Interviewer: What chemical problem does this site pose?

Designer: The target, a YgiT-type zinc finger domain-containing protein from Kurthia, presents an acidic helix with exposed hydrophobic side chains, and lysines off to one side. An antibody Fv must accommodate both charges while covering the greasy patches. All structures and effects here are computed predictions, and real binding may differ.

Interviewer: The target sequence is: MICGTCACKKEKILTSKIYLTMNGELLVGDIPATFCECGIHVSYSVEMEIEDYINEKNNTVTGIVHLSYNEL

The starting Fv is: VH: EVQLVQSGAEVKKPGESLRISCKGSGYDFDWYFIEWVRQMPGKGLEWMGDIYPLLSKTNYSPSFQGHVTISADKSISTAYLQWSSLKASDTAMYYCAREDYDGKIAIAYWGQGTLVTVSS VL: DIVMTQTPLSLPVTPGEPASISCKSSQSLLFQFEGKQALTWYLQKPGQSPQLLIYWASNRASGVPDRFSGSGSGTDFTLKISRVEAEDVGVYYCQNERRRPFTFGQGTKLEIK

Modelled complex:
């Protein structure tokens, strides 16, 4: 795969991101992404699913909660 | 070039099973959602569900949940739509389509469609 | 489920004149992480698969003539064709891609008068 921005070769990776919630933090692991010199890119479809999960669970996440993208 | 090639037209009777296929080429098949869309004769487009082949993660429209099965075989870059028992109301054109990963939430690449006719 | 409502359902047009299609969603289509409206427009020409016209409410897909433009935000969206040509005949669909199920509008059949 070639990055449309930098024309460098993209690599496929799994990444993790931390999302702030009203009462805590959500660590989402195993997020499919690509990596190139421009940085890490996550599909908008994948991020939309994560945004929806956060919006539905925002008031119920306390402390640090870990889950895998596979569980969404 | 990205291509989605669907299996050929089917003529079936109510109660029979069927699996139709969608083979992707020209891209990293596993990394993109494959969408399934129904179009009944003379009607509009209906989103049925999708699959993320990398993780075998499926999502179904409530209208189709329990009525069809979506699956994929990553080793041959192929997605499937399957019925265990067809009904006459399943007569329709079925499209597969690919989400465009490269920064867009859009279904940019469509298969040619598979016409399924279910009649006694 | 997000309900997508298109108007009009039938749109006869004289060639060279403008056309406008409304699409309304029952919920906001804003994808907040990116500030994008997850609203997509397609054209299905007679006998063909749907083809992408507009993504993120206002961005033309590659190869789409600049007479097509999309606008709107939240729940109200519009597709405009500044000068309709004979090749524009077909059924236009809007689609919610903000959250599953990714529902379509009913379609707008554009015909030449």
């Amino acid at each position: 795969m070639i990055c449309g921005t930098c024309a460098c070769k993209k690599e496929k990776i799994l990444t993790s991101k931390i999302y702030l919630t009203m009462n805590g933090e959500l660590l989402v692991g195993d997020i499919p992404a690509t990596f190139c010199e421009c940085g890490i890119h996550v599909s908008y479809s994948v991020e939309m699913e994560i945004e929806d999960y956060i919006n539905e669970k925002n008031n119920t996440v306390t402390g640090i909660v870990h889950l895998s993208y596979n569980e969404l | 070039e990205v291509q989605l090639v669907q299996s050929g037209a089917e003529v079936k009777k109510p109660g029979e099973s069927l699996r139709i296929s969608c083979k992707g080429s020209g891209y990293d098949f596993d990394w993109y959602f494959i969408e399934w869309v129904r179009q009944m004769p003379g009607k509009g487009l209906e989103w049925m569900g999708d699959i993320y082949p990398l993780l075998s993660k499926t999502n179904y429209s409530p209208s189709f949940q329990g009525h069809v099965t979506i699956s994929a075989d990553k080793s041959i870059s192929t997605a499937y739509l399957q019925w265990s028992s067809l009904k006459a109301s399943d007569t329709a054109m079925y499209y597969c389509a690919r989400e465009d990963y490269d920064g867009k939430i859009a279904i940019a690449y469509w298969g040619q469609g598979t016409l399924v006719t279910v009649s006694s | 489920d997000i309900v997508m409502t298109q108007t009009p359902l039938s749109l006869p047009v004289t060639p060279g004149e403008p056309a406008s299609i409304s699409c309304k969603s029952s919920q906001s289509l804003l994808f907040q992480f990116e500030g994008k409206q997850a609203l997509t427009w397609y054209l299905q020409k007679p006998g063909q698969s749907p083809q992408l016209l507009i993504y993120w409410a206002s961005n033309r897909a590659s190869g789409v003539p600049d007479r097509f433009s999309g606008s709107g935000s939240g729940t109200d969206f519009t597709l405009k064709i500044s000068r309709v040509e004979a090749e524009d005949v077909g059924v236009y669909y809007c689609q919610n891609e903000r959250r599953r199920p990714f529902t379509f509008g009913q379609g707008t059949k554009l015909e030449i008068k």

Numbering is sequential along each chain. HC and LC mark the binder's heavy and light chains; unlabelled residues are the target's.

First comes HC F33N/Y52V/Y101Q with LC R99A. HC F33 rests on S45, HC Y52 on P32 and Y69, HC Y101 has no stable partner, and LC R99 pairs with D52. Does predicted binding increase, decrease or hold?

Designer: It decreases. HC Q101 reaches I2 and G4, but HC N33 only grazes S45, HC V52 shifts to E49, and LC A99 cannot form a salt bridge. Those losses probably outweigh the gain.

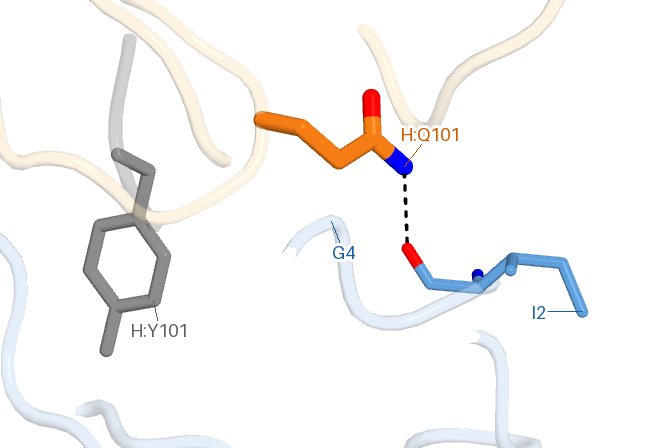
HC Y101Q near target I2 and G4, with the old binder overlaid on the new pose; in close-ups, old side chains are gray, new ones orange and target residues blue. Throughout, dashed lines are the polar contacts of just the one model drawn; a bond that most other predictions lack is treated as absent in the text.

Interviewer: HC D102Q with LC R100N replaces residues salt-bridged to K10 and E49, respectively. Is this variant predicted to outperform the starting design?

Designer: No, it underperforms. Neither amide finds a lasting partner, and losing both charge pairs together may be the cost.

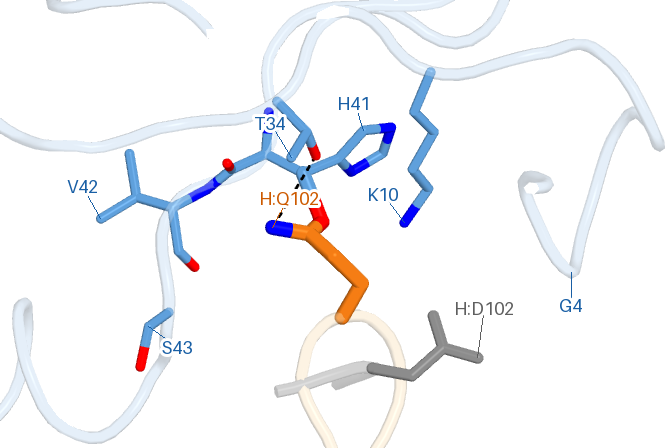
HC D102Q with target K10 and its neighbours.

Interviewer: LC E34 hydrogen-bonds to Y44 but sits near the like-charged E47. Is LC E34Y bad news for predicted binding?

Designer: Neither good nor bad, so the start remains the current lead. Tyrosine lies against both residues and hydrogen-bonds to E47. Relieved repulsion may offset the lost bond to Y44.

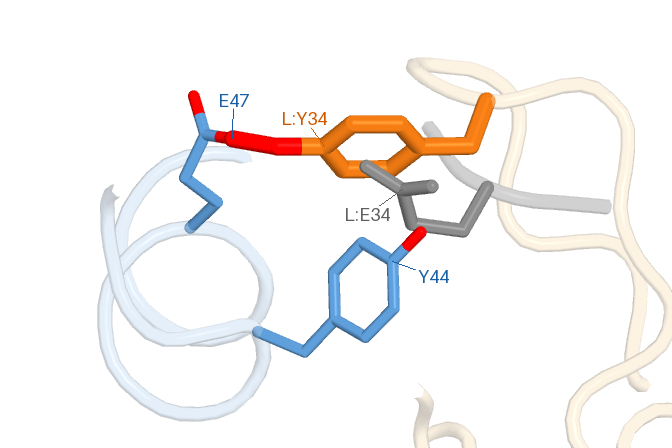
LC E34Y beside target Y44 and E47.

Interviewer: In LC Q32V/R100N, the glutamine's backbone bonds to E51 and the arginine pairs with E49. How do you classify the predicted effect?

Designer: About unchanged. Valine keeps the backbone bond, which needs no particular side chain. LC N100 lets go of E49, but HC N59 picks it up. That also happens in the previous LC R100N variant, so losing this arginine seems insufficient to explain that decline.

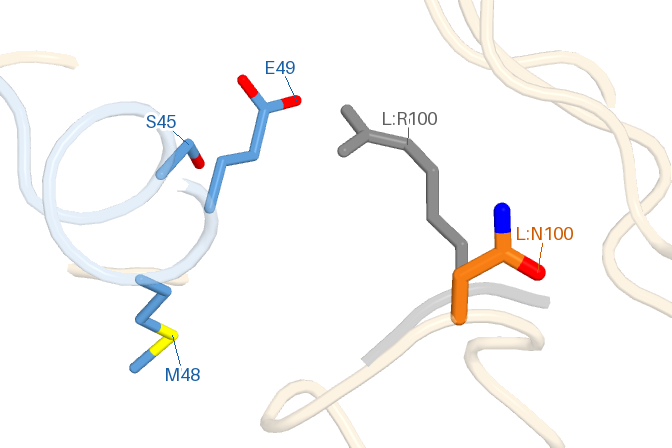
LC R100N near target S45, M48 and E49.

Interviewer: HC L55D with LC Q32N changes a leucine touching Y69 and N70, and that same glutamine at E51. Does it beat the current lead in the prediction?

Designer: No, it falls behind. LC N32 adds a bond to E51, but LC F33 loses its backbone bond there, and HC D55 disengages. A carboxylate is probably a poor substitute for leucine against a ring.

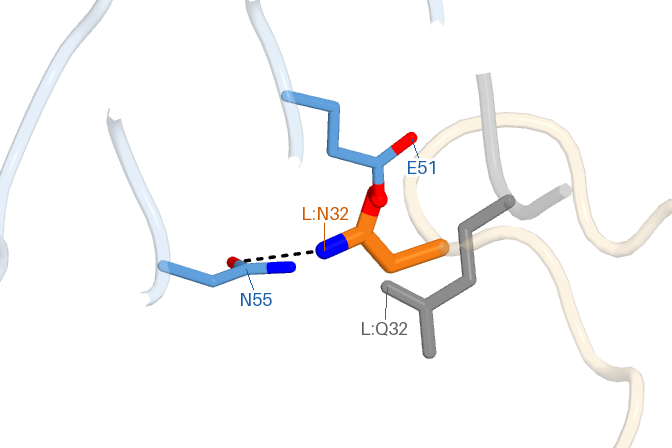
LC Q32N with target E51 and N55.

Interviewer: HC F33S alone changes the ring resting on S45. Is that expected to harm binding?

Designer: Yes. Serine makes no persistent contact, suggesting that this position needs enough bulk to reach the helix.

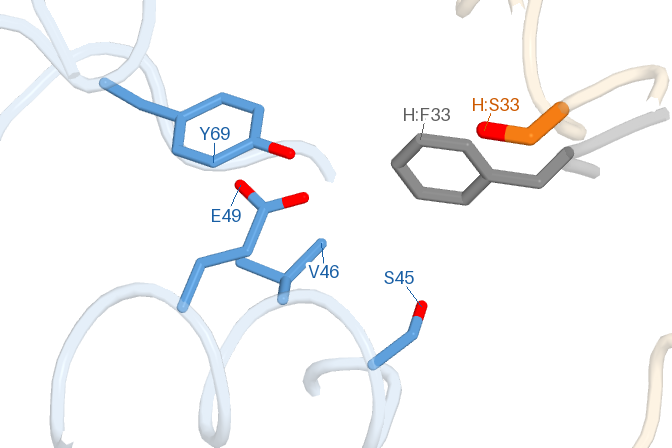
HC F33S facing target S45, V46, E49 and Y69.

Interviewer: Next is HC Y52E/Y101F/I105V with LC Q32N. HC Y52 covers P32 and Y69, HC Y101 is unengaged, HC I105 touches Y44, and LC Q32 bonds to E51. Which way does predicted binding move?

Designer: Down. HC F101 gains M1 and a backbone bond to K10, but HC E52 and HC V105 merely brush their tyrosines, and LC N32 loses E51. Thinner packing is a plausible cause.

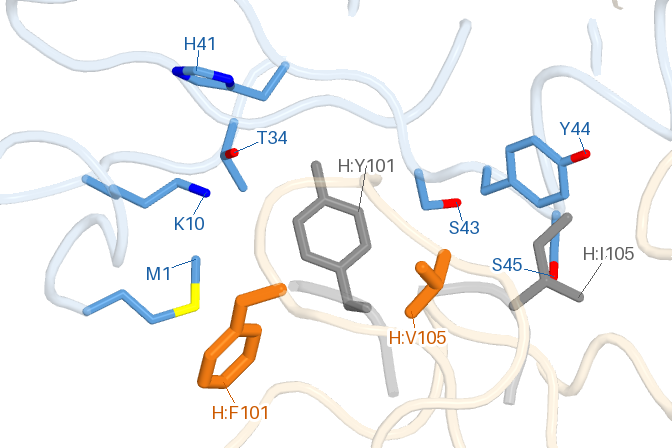
HC Y101F/I105V amid target residues including M1, K10 and Y44.

Interviewer: HC F33S/Y101Q/D102N comes with LC F33P. The HC residues touch S45, nothing consistently, and K10; LC F33 meets Y19, E47 and E51. Is this a predicted improvement?

Designer: No, it does worse. None of the new HC residues engages. Proline still touches E51 but lacks the backbone NH that could bond to it. HC F33S hurts by itself, so the others' share is uncertain.

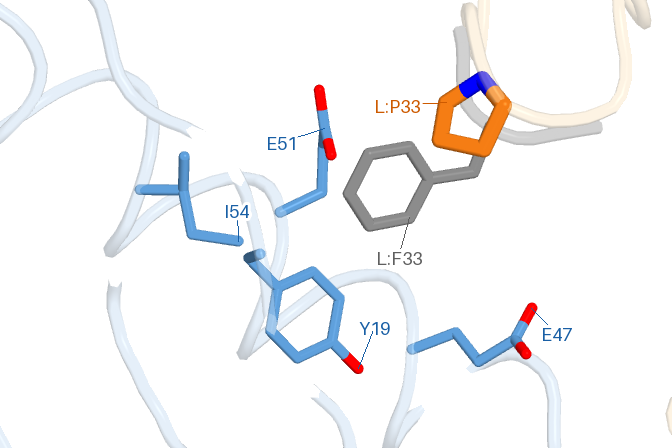
LC F33P with target Y19, E47, E51 and I54.

Interviewer: HC I105 leans on Y44. Is HC I105L a setback for modelled binding?

Designer: It makes little difference. Leucine keeps that contact, presumably because it offers similar hydrophobic bulk.

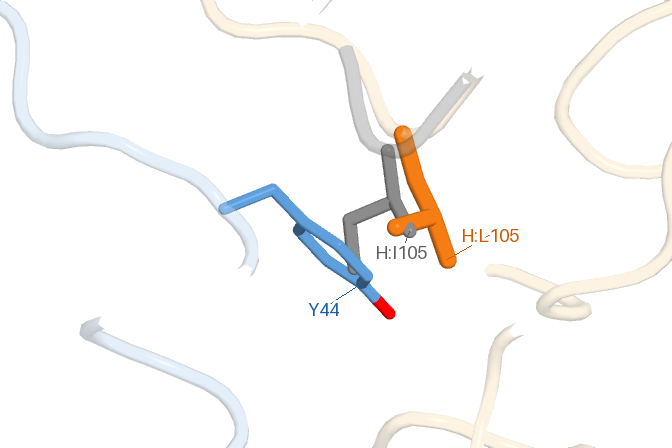
HC I105L at target Y44, with the old binder overlaid on the new pose.

Interviewer: Consider HC Y52F/D102Q with LC F33V/R99K. The originals contact P32 and Y69; K10; Y19, E47 and E51; and D52, respectively. Is predicted binding higher, lower or level?

Designer: Level, so we still have the starting design. HC F52 keeps both partners, suggesting that the hydroxyl is dispensable. LC V33 retains the backbone bond to E51. HC Q102 settles against G4 and LC K99 hardly reaches D52, so losing those salt bridges is tolerated in this combination.

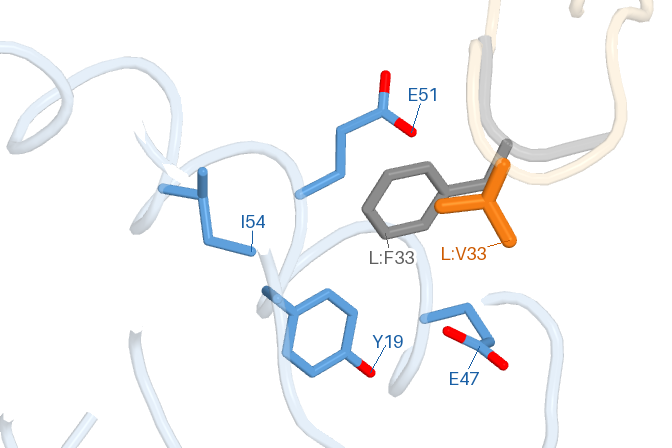
LC F33V near target Y19, E47, E51 and I54.

Interviewer: HC A106 has no regular target contact. Is HC A106L expected to surpass the current lead?

Designer: Yes, and it becomes the current lead. Leucine reaches Y44, while HC E99 gains a bond to that residue's backbone. The longer side chain probably fills spare room beside the ring.

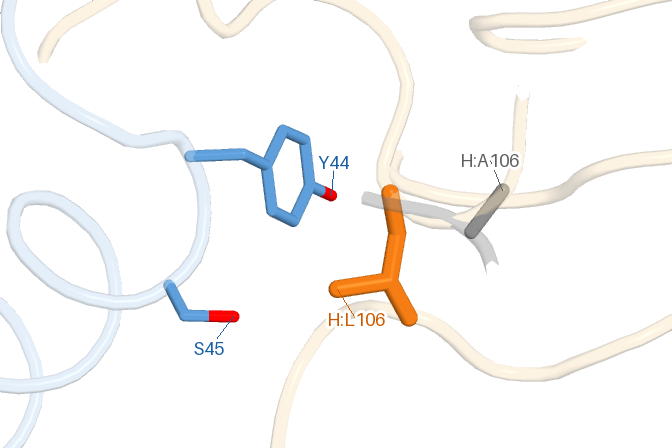
HC A106L beside target Y44 and S45.

Interviewer: On that background comes HC G103H with LC F33I. The glycine skims V42, S43 and Y44; the phenylalanine now touches Y19, I50, E51 and I54. Does predicted binding suffer?

Designer: No, it improves, and both mutations are carried forward. LC I33 contacts Y19, E47 and E51 and keeps the backbone bond, while HC H103 only grazes G4 and T5. These contacts do not clearly explain the gain.

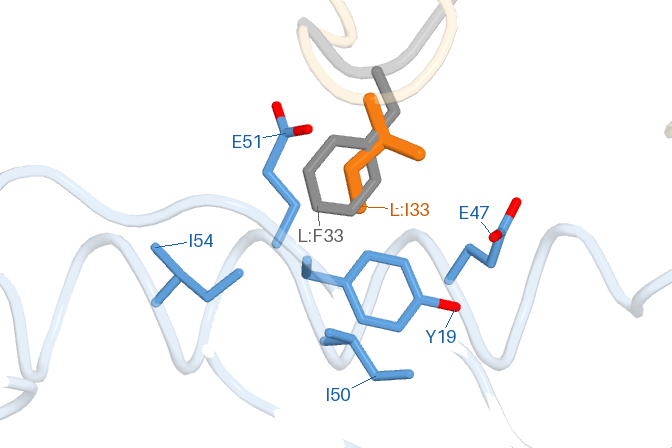
LC F33I among target Y19, E47, I50, E51 and I54.

Interviewer: HC Y52S/L54V changes the ring over P32 and Y69 and a leucine now just brushing P32. What is the predicted effect?

Designer: A large decrease. HC S52 loses both partners, HC V54 scarcely meets N70, and HC K57 loses its bond to Y69. Every variant lacking a ring at HC 52 fares worse, which points to that ring, although none isolates it.

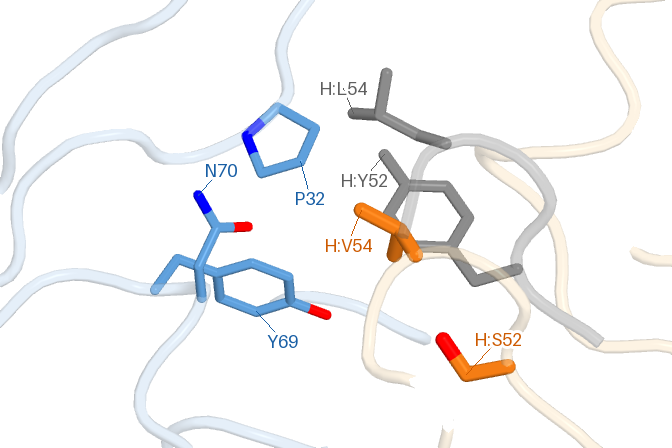
HC Y52S/L54V near target P32, Y69 and N70.

Interviewer: In HC Y27D/F33H/K57R/D102E, the old residues contact M1; S45; E49 and Y69; and C3, G4 and K10, respectively. Does the prediction put this above the current lead?

Designer: It does, and all four mutations are kept. HC H33 retains a ring against S45 and hydrogen-bonds to S45 and E49. HC R57 holds its partners and adds bonds to the Y69 and L72 backbones. HC E102 preserves the K10 bridge, while HC D27 is barely involved. The richer hydrogen bonding may explain the gain, but no mutation earns individual credit.

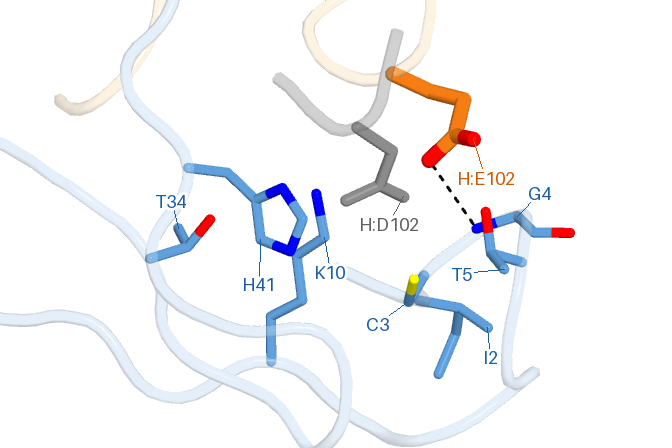
HC D102E with target G4, K10 and surrounding residues.

Interviewer: HC Y32F with LC L30S alters a tyrosine on M1 and a leucine grazing E51. Is that bad for predicted binding?

Designer: Neither bad nor good, and the current lead stays. Phenylalanine still covers M1 and serine makes no lasting contact, so the hydroxyl and the leucine apparently contribute little.

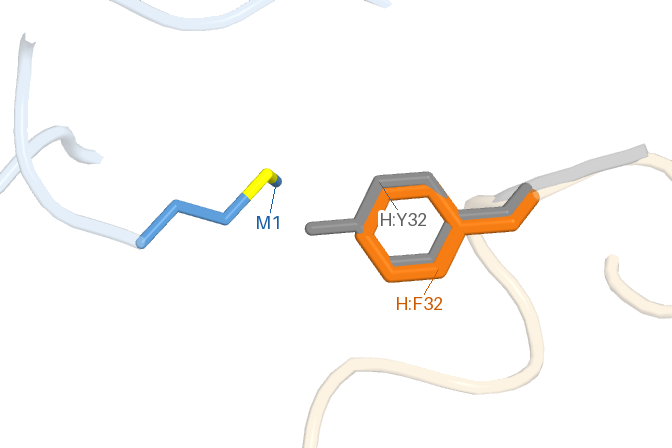
HC Y32F against target M1.

Interviewer: Take HC L54F/L106G with LC F31W/I33T. The leucines touch P32 and Y44 with S45, respectively; LC F31 spans Y44, E47, M48 and E51; LC I33 meets Y19 and E51. How does predicted binding respond?

Designer: It decreases. HC F54 adds L14, and both new LC residues hydrogen-bond to E51. But HC G106 nearly abandons Y44, and LC T33 loses Y19 and the backbone bond. Removing the previously helpful HC L106 is a likely contributor.

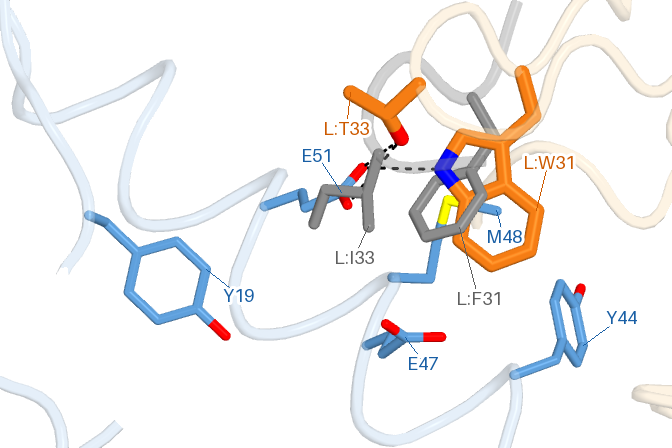
LC F31W/I33T along target Y19, Y44, E47, M48 and E51.

Interviewer: Which design is best overall?

Designer: The one carrying HC Y27D/F33H/K57R/D102E/G103H/A106L and LC F33I. It is predicted to bind far better than the start, with a confidently modelled interface.

Its sequence is: VH: EVQLVQSGAEVKKPGESLRISCKGSGDDFDWYHIEWVRQMPGKGLEWMGDIYPLLSRTNYSPSFQGHVTISADKSISTAYLQWSSLKASDTAMYYCAREDYEHKILIAYWGQGTLVTVSS VL: DIVMTQTPLSLPVTPGEPASISCKSSQSLLFQIEGKQALTWYLQKPGQSPQLLIYWASNRASGVPDRFSGSGSGTDFTLKISRVEAEDVGVYYCQNERRRPFTFGQGTKLEIK

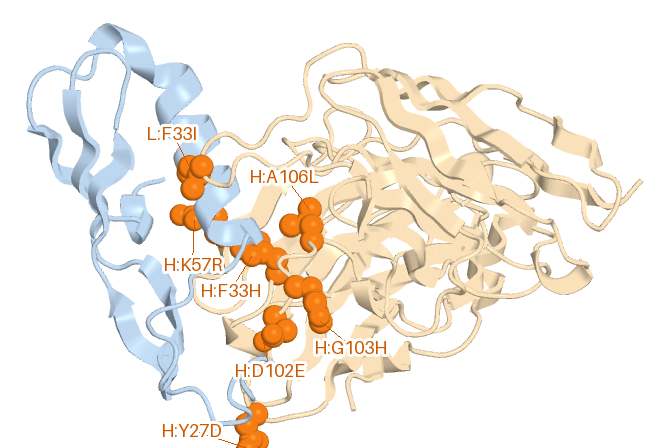
The final complex, with the target pale blue, the binder pale orange and side chains that differ from the start as orange spheres.

Interviewer: What does this target want from a binder?

Designer: The predictions favor hydrophobic cover on the helix, with leucine at HC 106 against Y44 and LC F31 across Y44 and M48. They favor an aromatic at HC 52 and leucine at HC 55 around Y69, and a ring at HC 33, where histidine can also hydrogen-bond. LC 33 suits a hydrophobic residue with its backbone NH available to E51.

Complementary charges surround these contacts: arginines at HC 57 and LC 98 to 100 face E49, E51 and D52, while acids at HC 28, 30 and 102 face K12 and K10. Some of these bridges appear expendable. The predictions argue against shrinking HC 33, 52 or 106, and, less certainly because they come in combinations, against an acid at HC 55 or proline at LC 33.